The target is the mini-circle protein. Its site is mainly the exposed face of one helix, where a short hydrophobic patch lies between polar and acidic residues.

Target sequence: MSRMTSLTMDEHGRPEPPQHGDETTSLFGFLDFLRATIRWKTEGLSTEQLHSTPLPTTMTLGGMVKHLAYVEDHWFCHVLSGGEPCSPWDAVEWQQDPDWDWNSAPDDDATQLRALWASAVETSRQRWVLFAAEHANPLDAPVERPVGGGTSARWVITHMIEEYARHCGHADLLREALDGVTGE

Starting 70-residue minibinder: SSSDEELSEKYSPEQLEAIAKARRYLKAIIELLENSPGGSASSLEIIIELIKKIFKLPEEHNIPLEDVLQ

Modelled complex:
């Protein structure tokens, strides 16, 4: 039995990735750290601040929160679980608006955006528990993407880390430009 | 007890995989209950799905329920 492990929280309330453990523990440790980084970087902002464009880009922190909620649903509910996308994503006409997640973000206030994202993360965790129970070696399990074909669950989780890390970098700059808050 | 050795003598590889899967479903149910003590609608739906899967395994693989639930 390994040494007793406990969740270590940093000064921003983020769970630090465990330095030891199996591949699943490491991958989800980093994903959860990055999820918590997005929460930290958007915390305390008003609806107006979440939808502002303080840099020469159309990206907003509010759009990013909604986009990441969609990404959670797409990979965990739709792709990994083989199910239908959850609401509101199941009703979206993506051919008419491929960036609907970003473009519709201003329709939501801060409370709605935070709740949508938090709910998507919780559902993703539950869907992973179900998926992992189906397989003796869950990270090796084959996964069929709607576009791009076959891959593995390991690829999906690694891609989620890639998605969040890129947007955490964007969020760092947007937050600093908006109100001067810095840190990684 | 000695159930793993007894099971390997009684059951095919397919049946042994079904028993192992049932044990994973039970572990998943426990994990969901421990991580969501108030129970969300989505976590309850998943738990019910897992329970249904456990109870289907005896019929699908000709295994007594008590061997599935060990």
């Amino acid at each position: 039995m390994s040494r007793m492990t406990s969740l270590t929280m940093d000064e921003h309330g983020r769970p630090e990735p465990p330095q030891h453990g199996d591949e699943t523990t490491s991958l989800f440790g980093f994903l959860d750290f990055l999820r918590a980084t997005i929460r930290w970087k958007t915390e305390g902002l008003s609806t107006e601040q979440l939808h502002s464009t303080p840099l020469p880009t159309t990206m907003t922190l509010g759009g990013m929160v909604k986009h990441l909620a969609y990404v959670e649903d797409h990979w965990f509910c739709h792709v990994l679980s083989g199910g239908e996308p959850c609401s509101p994503w199941d009703a979206v006409e993506w051919q008419q608006d491929p960036d609907w997640d970003w473009n519709s973000a201003p329709d939501d206030d801060a409370t709605q955006l935070r709740a949508l994202w938090a709910s998507a993360v919780e559902t993703s965790r539950q869907r992973w528990v179900l998926f992992a129970a189906e397989h003796a070696n869950p990270l090796d399990a084959p996964v069929e993407r709607p576009v791009g074909g076959g891959t593995s669950a390991r690829w999906v989780i690694t891609h989620m880390i890639e998605e969040y890390a890129r947007h955490c970098g964007h969020a760092d700059l947007l937050r600093e430009a908006l109100d001067g808050v810095t840190g990684e | 007890s000695s159930s793993d050795e007894e099971l390997s003598e009684k059951y095919s590889p397919e049946q042994l995989e079904a028993i192992a899967k049932a044990r994973r479903y039970l572990k998943a149910i426990i994990e969901l209950l421990e991580n969501s003590p108030g129970g969300s609608a989505s976590s309850l739906e998943i738990i019910i799905e897992l329970i249904k899967k456990i109870f289907k395994l005896p019929e699908e693989h000709n295994i007594p329920l008590e061997d599935v639930l060990q």

Binder helices 2 and 3 cover the patch, with Glu31, Leu32, Ile46 and Leu50 lying against target Val129 or Leu130. On one side, binder serines hydrogen-bond to target Glu122 and Gln126. On the other, binder Arg24 hydrogen-bonds to the backbone of target Ala133, while binder Tyr25 and Lys53 engage target Glu134. All structures and binding changes described here are computed, and none is confirmed by measurement.

Trial 1 makes Lys27Glu + Asn35Ile at two helix 2 positions that have no stable contact with the target. For this binder, the pair is predicted to help binding, and it becomes the current lead. Ile35 rests against target Arg125 and Gln126, while Glu27 stays out of contact. Binder Lys21 reaches target Glu134, although binder Arg24 and Ile46 lose their packing with target His135 and Gln126, respectively. Isoleucine plausibly covers the nonpolar stems of two long polar side chains, but its effect is not isolated.

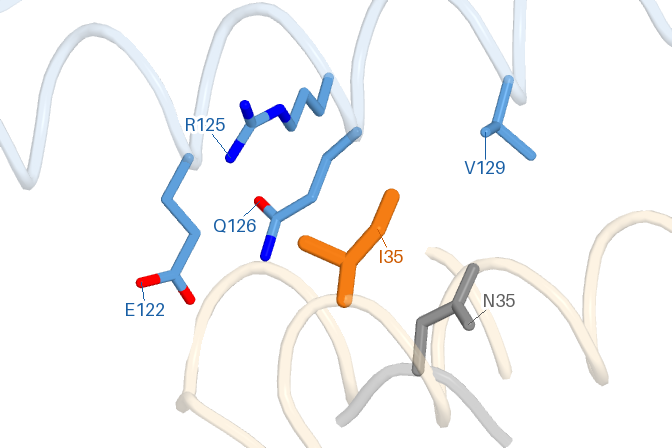
Binder Asn35Ile beside target Glu122, Arg125, Gln126 and Val129, with the old side chain gray, the new one orange and target residues blue. Each close-up shows one of several predicted models, with close polar atoms joined by dashes; the text goes by what most predictions agree on, which may be fewer bonds.

Trial 2 makes Tyr25His + Leu32His. Tyr25 contacts target Ala133 and hydrogen-bonds to Glu134, and Leu32 lies against target Gln126 and Val129. With both applied, predicted binding is greatly reduced. His25 reproduces the tyrosine's contacts, but His32 loses Val129, and binder Ile35 loses Gln126. A polar ring at position 32 probably suits the valine surface poorly.

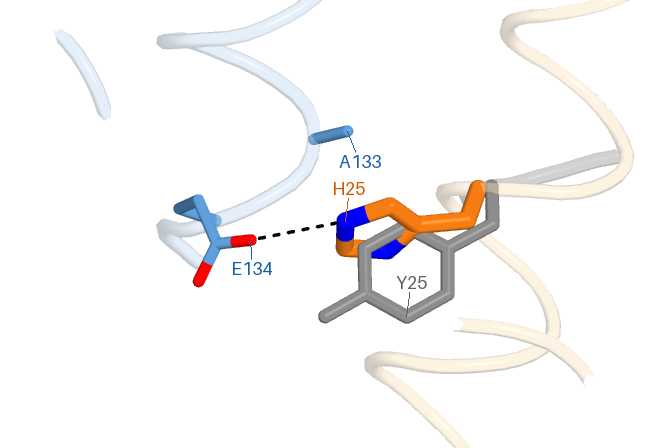
Binder Tyr25His with target Ala133 and Glu134.

Trial 3, Tyr25Phe + Leu32Asn + Glu34Lys, changes the same two residues and Glu34, which touches target Arg3. Compared with the current lead, it is predicted to reduce affinity. Phe25 keeps the packing without the hydrogen bond, Asn32 only grazes the leucine's partners, and Lys34 makes no lasting contact. Lost hydrophobic cover and a positive charge near Arg3 may both contribute.

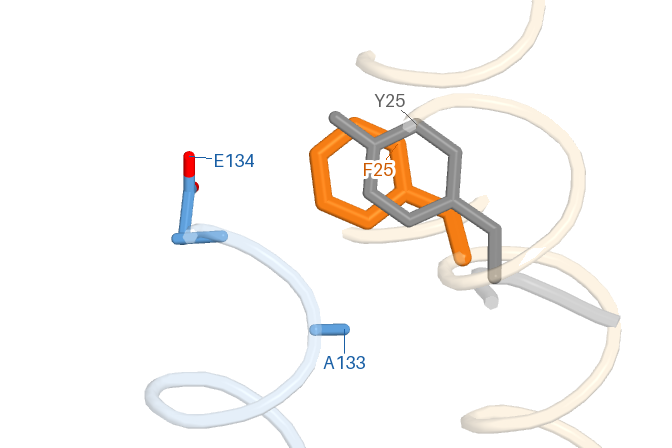
Binder Tyr25Phe with target Ala133 and Glu134.

Trial 4, Tyr25Trp + Ile30Ala, replaces the tyrosine at target Ala133 and Glu134 and an isoleucine that brushes target Arg3. The pair is expected to yield a much looser binder. Trp25 still hydrogen-bonds to Glu134, but neither it nor binder Lys21 packs against that residue, and Ala30 remains marginal. The indole may be too bulky here, or the smaller alanine may weaken the binder's own packing.

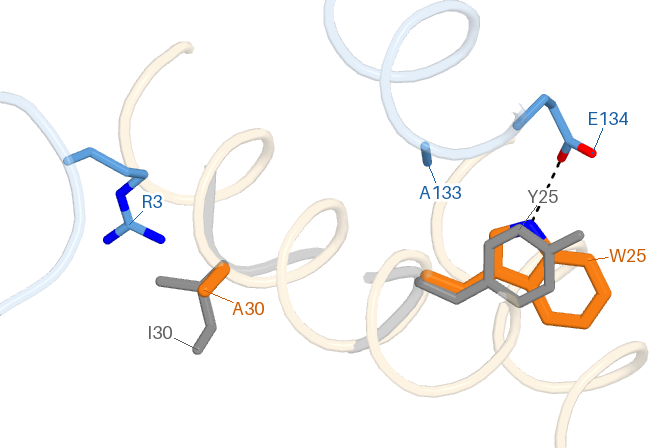
Binder Tyr25Trp + Ile30Ala with target Arg3, Ala133 and Glu134.

Trial 5, Tyr25His + Ile46Met, changes that tyrosine again, along with a helix 3 isoleucine resting on target Leu130. The pair helps predicted binding and is carried forward. His25 retains the contacts with target Ala133 and Glu134, while Met46 spans target Gln126 and Leu130, a reach that probably reflects its longer, flexible chain. Since His25 is acceptable here, Leu32His is the likelier cause of the loss in trial 2.

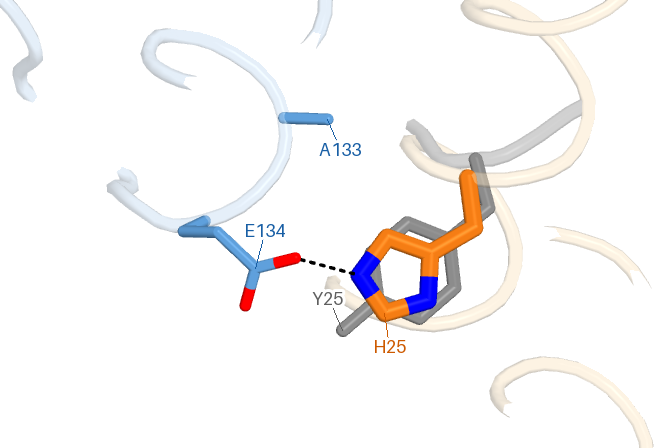
Binder Tyr25His beside target Ala133 and Glu134.

Trial 6 makes Ser42Ala + Met46Ile + Leu50Phe. Ser42 skims target Gln126, Met46 covers Gln126 and Leu130, and Leu50 also meets Leu130. With these applied, modelled binding is sharply reduced. Positions 42 and 46 both lose Gln126, while Phe50 touches Leu130 and target Ala133. Thinner coverage of Gln126 or crowding by the phenyl ring could outweigh the added contact.

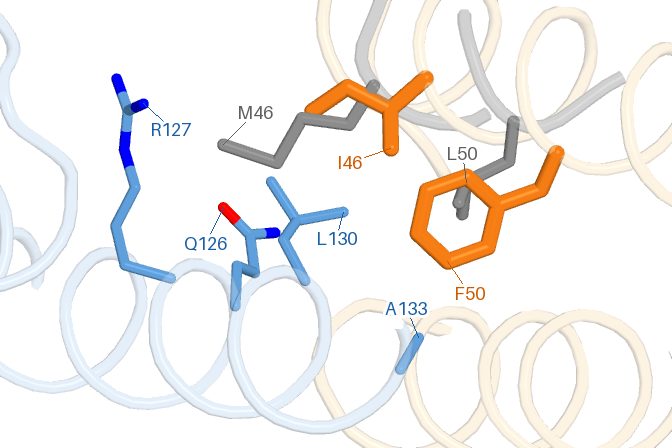
Binder Met46Ile + Leu50Phe with target Gln126, Arg127, Leu130 and Ala133.

Trial 7, Ala28Pro + Met46Arg, replaces an alanine in light contact with target Val129 and Ala133, and the methionine on target Gln126 and Leu130. Against the current lead, it is predicted to reduce affinity greatly. The binder cannot be placed reliably, so its new contacts are unknown. Proline probably distorts helix 2, and arginine would bring charge to a partly hydrophobic surface.

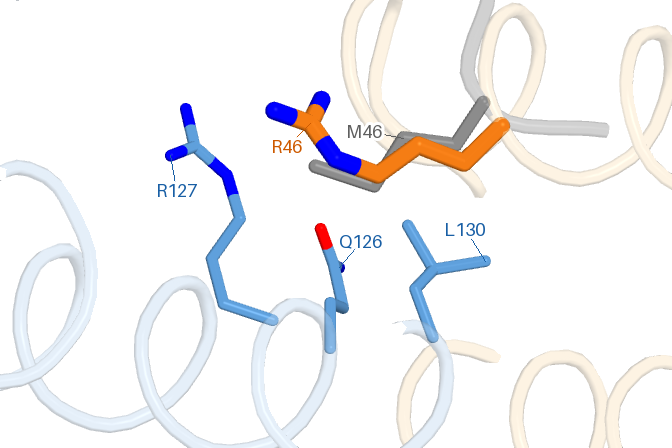
Binder Met46Arg with target Gln126, Arg127 and Leu130.

Trial 8, Ala28Leu + Leu50Pro, alters the same alanine and the leucine lying on target Leu130. The computed result is a far looser binder, again without a dependable bound arrangement. Leucine may not fit the space around position 28, and proline may break helix 3.

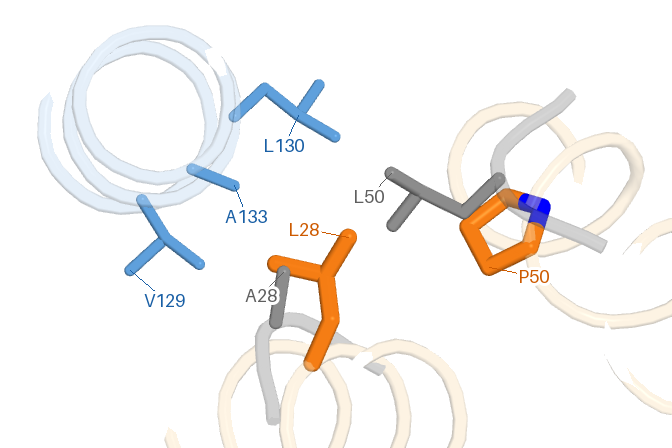
Binder Ala28Leu + Leu50Pro with target Val129, Leu130 and Ala133.

Trial 9, Ala28Arg + Leu32Met, changes two residues facing target Val129, the first touching it lightly and the second packed against it. For this binder, the pair is predicted to hinder binding severely, and the docking is uncertain. The three variants at position 28 are consistent with a need for a small, helix-friendly residue, though each carries a second substitution.

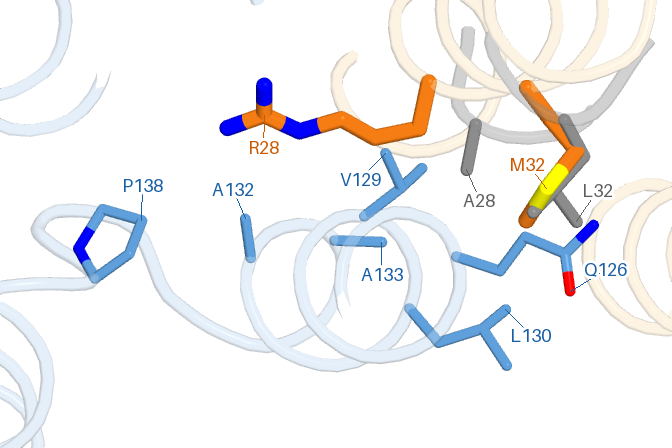
Binder Ala28Arg + Leu32Met with target Gln126, Val129, Leu130, Ala132, Ala133 and Pro138.

Trial 10 makes Arg24Tyr + Lys53Leu. Arg24 packs against target Ala133 and hydrogen-bonds to its backbone, and Lys53 forms a salt bridge with target Glu134. With both applied, binding is expected to fall steeply. No trustworthy pose emerges. Positive charges probably suit this end of the target helix, with its glutamate and exposed carbonyls, and the pair removes two at once.

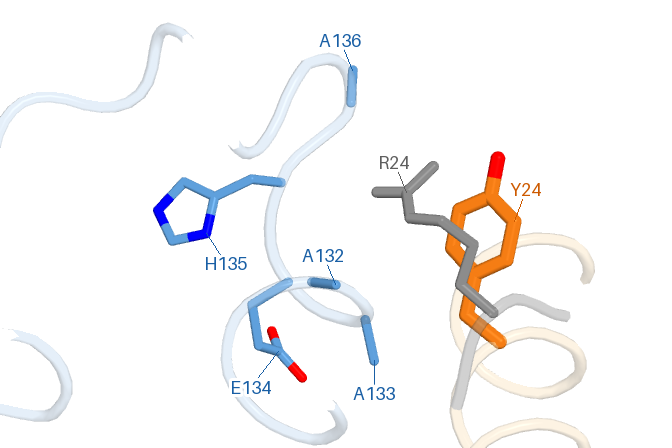
Binder Arg24Tyr with target Ala132, Ala133, Glu134, His135 and Ala136.

Trial 11 makes Glu31Ala + Ser43Val + Leu50Gln. Glu31 contacts target Met1 and Val129 and hydrogen-bonds to the Met1 backbone, Ser43 grazes target Gln126, and Leu50 meets target Leu130. The set is predicted to enhance affinity and becomes the current lead. Ala31 keeps only Val129, Val43 stays marginal, and Gln50 still lies on Leu130. Binder Ser36 gains a hydrogen bond to Gln126, while binder His25 loses its bond to target Glu134. Alanine may let the helices settle closer, and glutamine may suit the edge of the patch, but their shares cannot be separated.

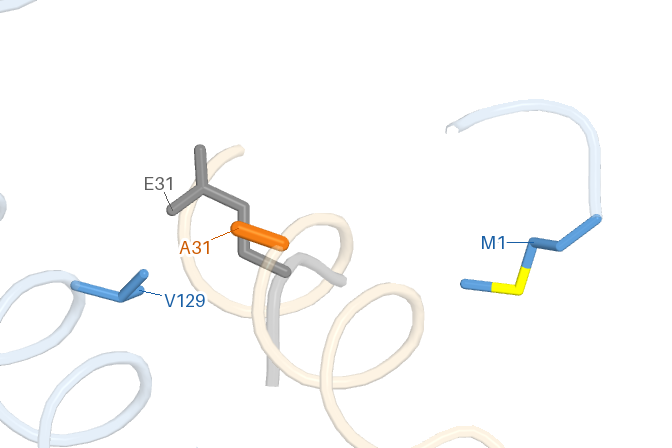
Binder Glu31Ala with target Met1 and Val129.

Trial 12, Ser42Lys + Leu69Val, changes residues in helices 3 and 4 that have no persistent target contact in the current lead. It yields a binder predicted to be about equivalent, and is not adopted. Lys42 only brushes target Thr123 and Val69 makes no contact, which suggests that both are peripheral.

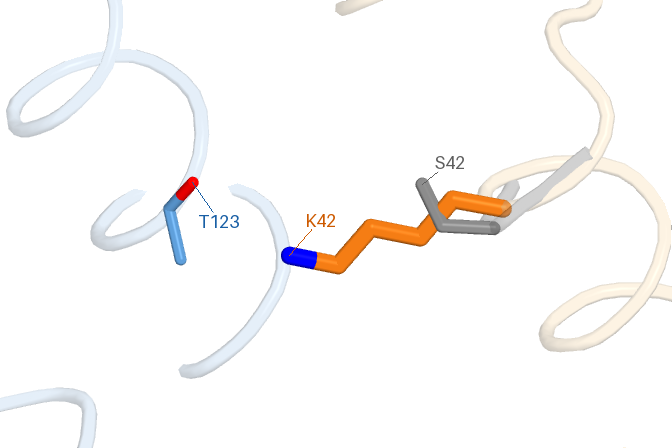
Binder Ser42Lys with target Thr123.

Trial 13, His25Val + Met46Phe, replaces the histidine on target Ala133 and the methionine on target Gln126 and Leu130. The pair strongly hinders predicted binding, and no reliable complex results. Valine is shorter and less favorable in a helix, while a rigid phenyl ring may not fit where methionine does.

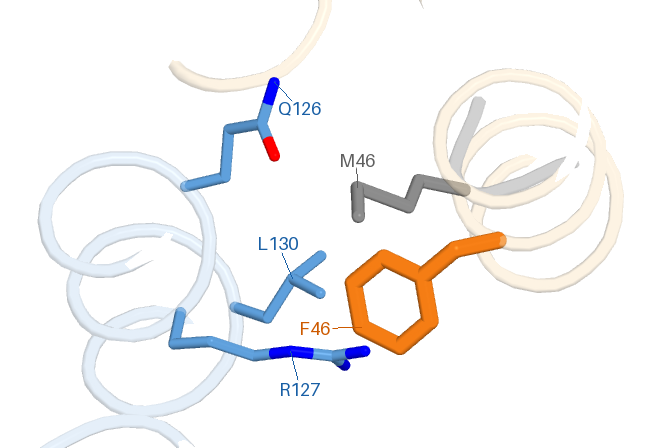
Binder Met46Phe, laid onto the earlier design's pose, with target Gln126, Arg127 and Leu130.

Trial 14 makes Ile19His + Lys21Arg + Gln70Asn. Of the three, only Lys21 contacts the target, through packing and a salt bridge with Glu134. With these applied, computed binding is reduced. None of the new residues holds a target contact, although binder Arg24 gains packing with target His135. The lost salt bridge is a plausible cause, but His19 could also disturb the binder's fold.

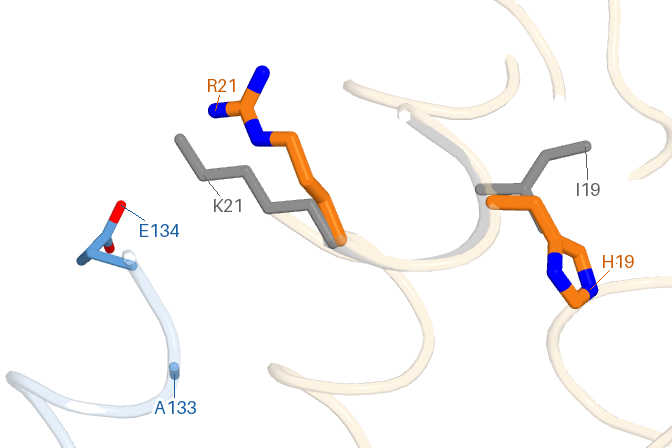
Binder Ile19His + Lys21Arg with target Ala133 and Glu134.

Trial 15 makes Ala31Ser + Leu32Ser + Glu34Asp. Ala31 and Leu32 share target Val129, Leu32 also meets target Gln126, and Glu34 skims target Met1 and Arg3. Compared with the current lead, the set is predicted to reduce affinity. Ser31 keeps Val129, Ser32 gives it up and hydrogen-bonds to Gln126, and Asp34 is out of contact. Binder His25 regains its packing and hydrogen bond with target Glu134. The added polar bonds apparently do not make up for the lost hydrophobic cover.

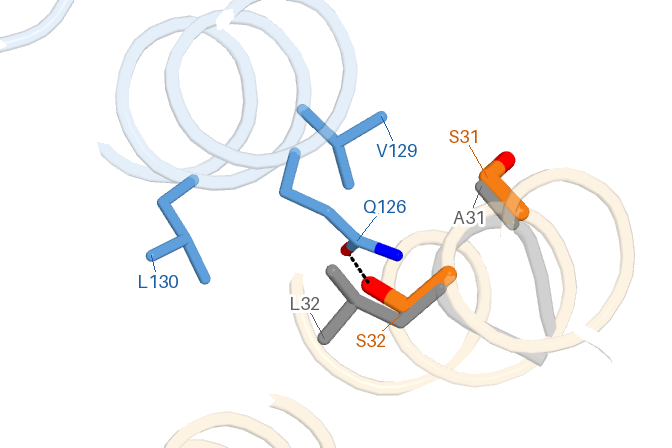
Binder Ala31Ser + Leu32Ser with target Gln126, Val129 and Leu130.

The best design overall comes from trial 11 and is predicted to bind far better than the start. It carries Tyr25His + Lys27Glu + Glu31Ala + Asn35Ile + Ser43Val + Ile46Met + Leu50Gln.

Final sequence: SSSDEELSEKYSPEQLEAIAKARRHLEAIIALLEISPGGSASVLEMIIEQIKKIFKLPEEHNIPLEDVLQ

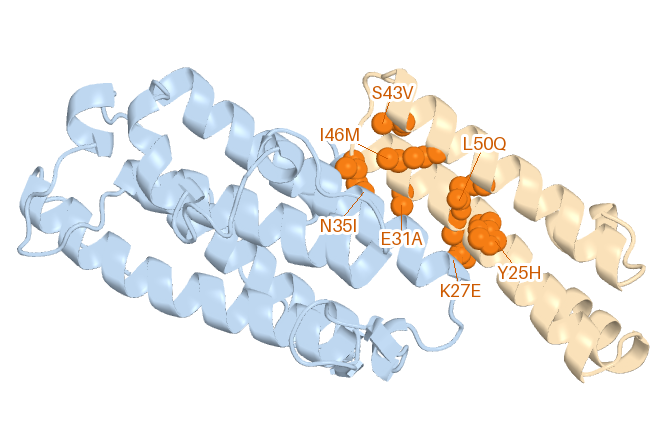
The final complex, with the target pale blue, the binder pale orange and side chains that differ from the start as orange spheres.

For this target, the predictions favor moderately sized nonpolar side chains along the site: binder Leu32 on target Gln126 and Val129, binder Ile35 on target Arg125 and Gln126, and binder Met46 on target Gln126 and Leu130. Around them, they favor alanine at binder positions 28 and 31, and accept histidine or tyrosine at 25 and glutamine or leucine at 50. Polar contacts hold both ends. Binder Ser36 hydrogen-bonds to target Glu122 and Gln126, binder Lys21 and Lys53 pair with target Glu134, and binder Arg24 bonds to the backbone of target Ala133 and His135.

The predictions disfavor designs with polar residues at binder position 32, larger residues at 28, arginine or phenylalanine at 46, proline in the interface helices, or fewer positive contacts around target Glu134. Because the substitutions all come in combination, each of these single-position preferences remains an inference.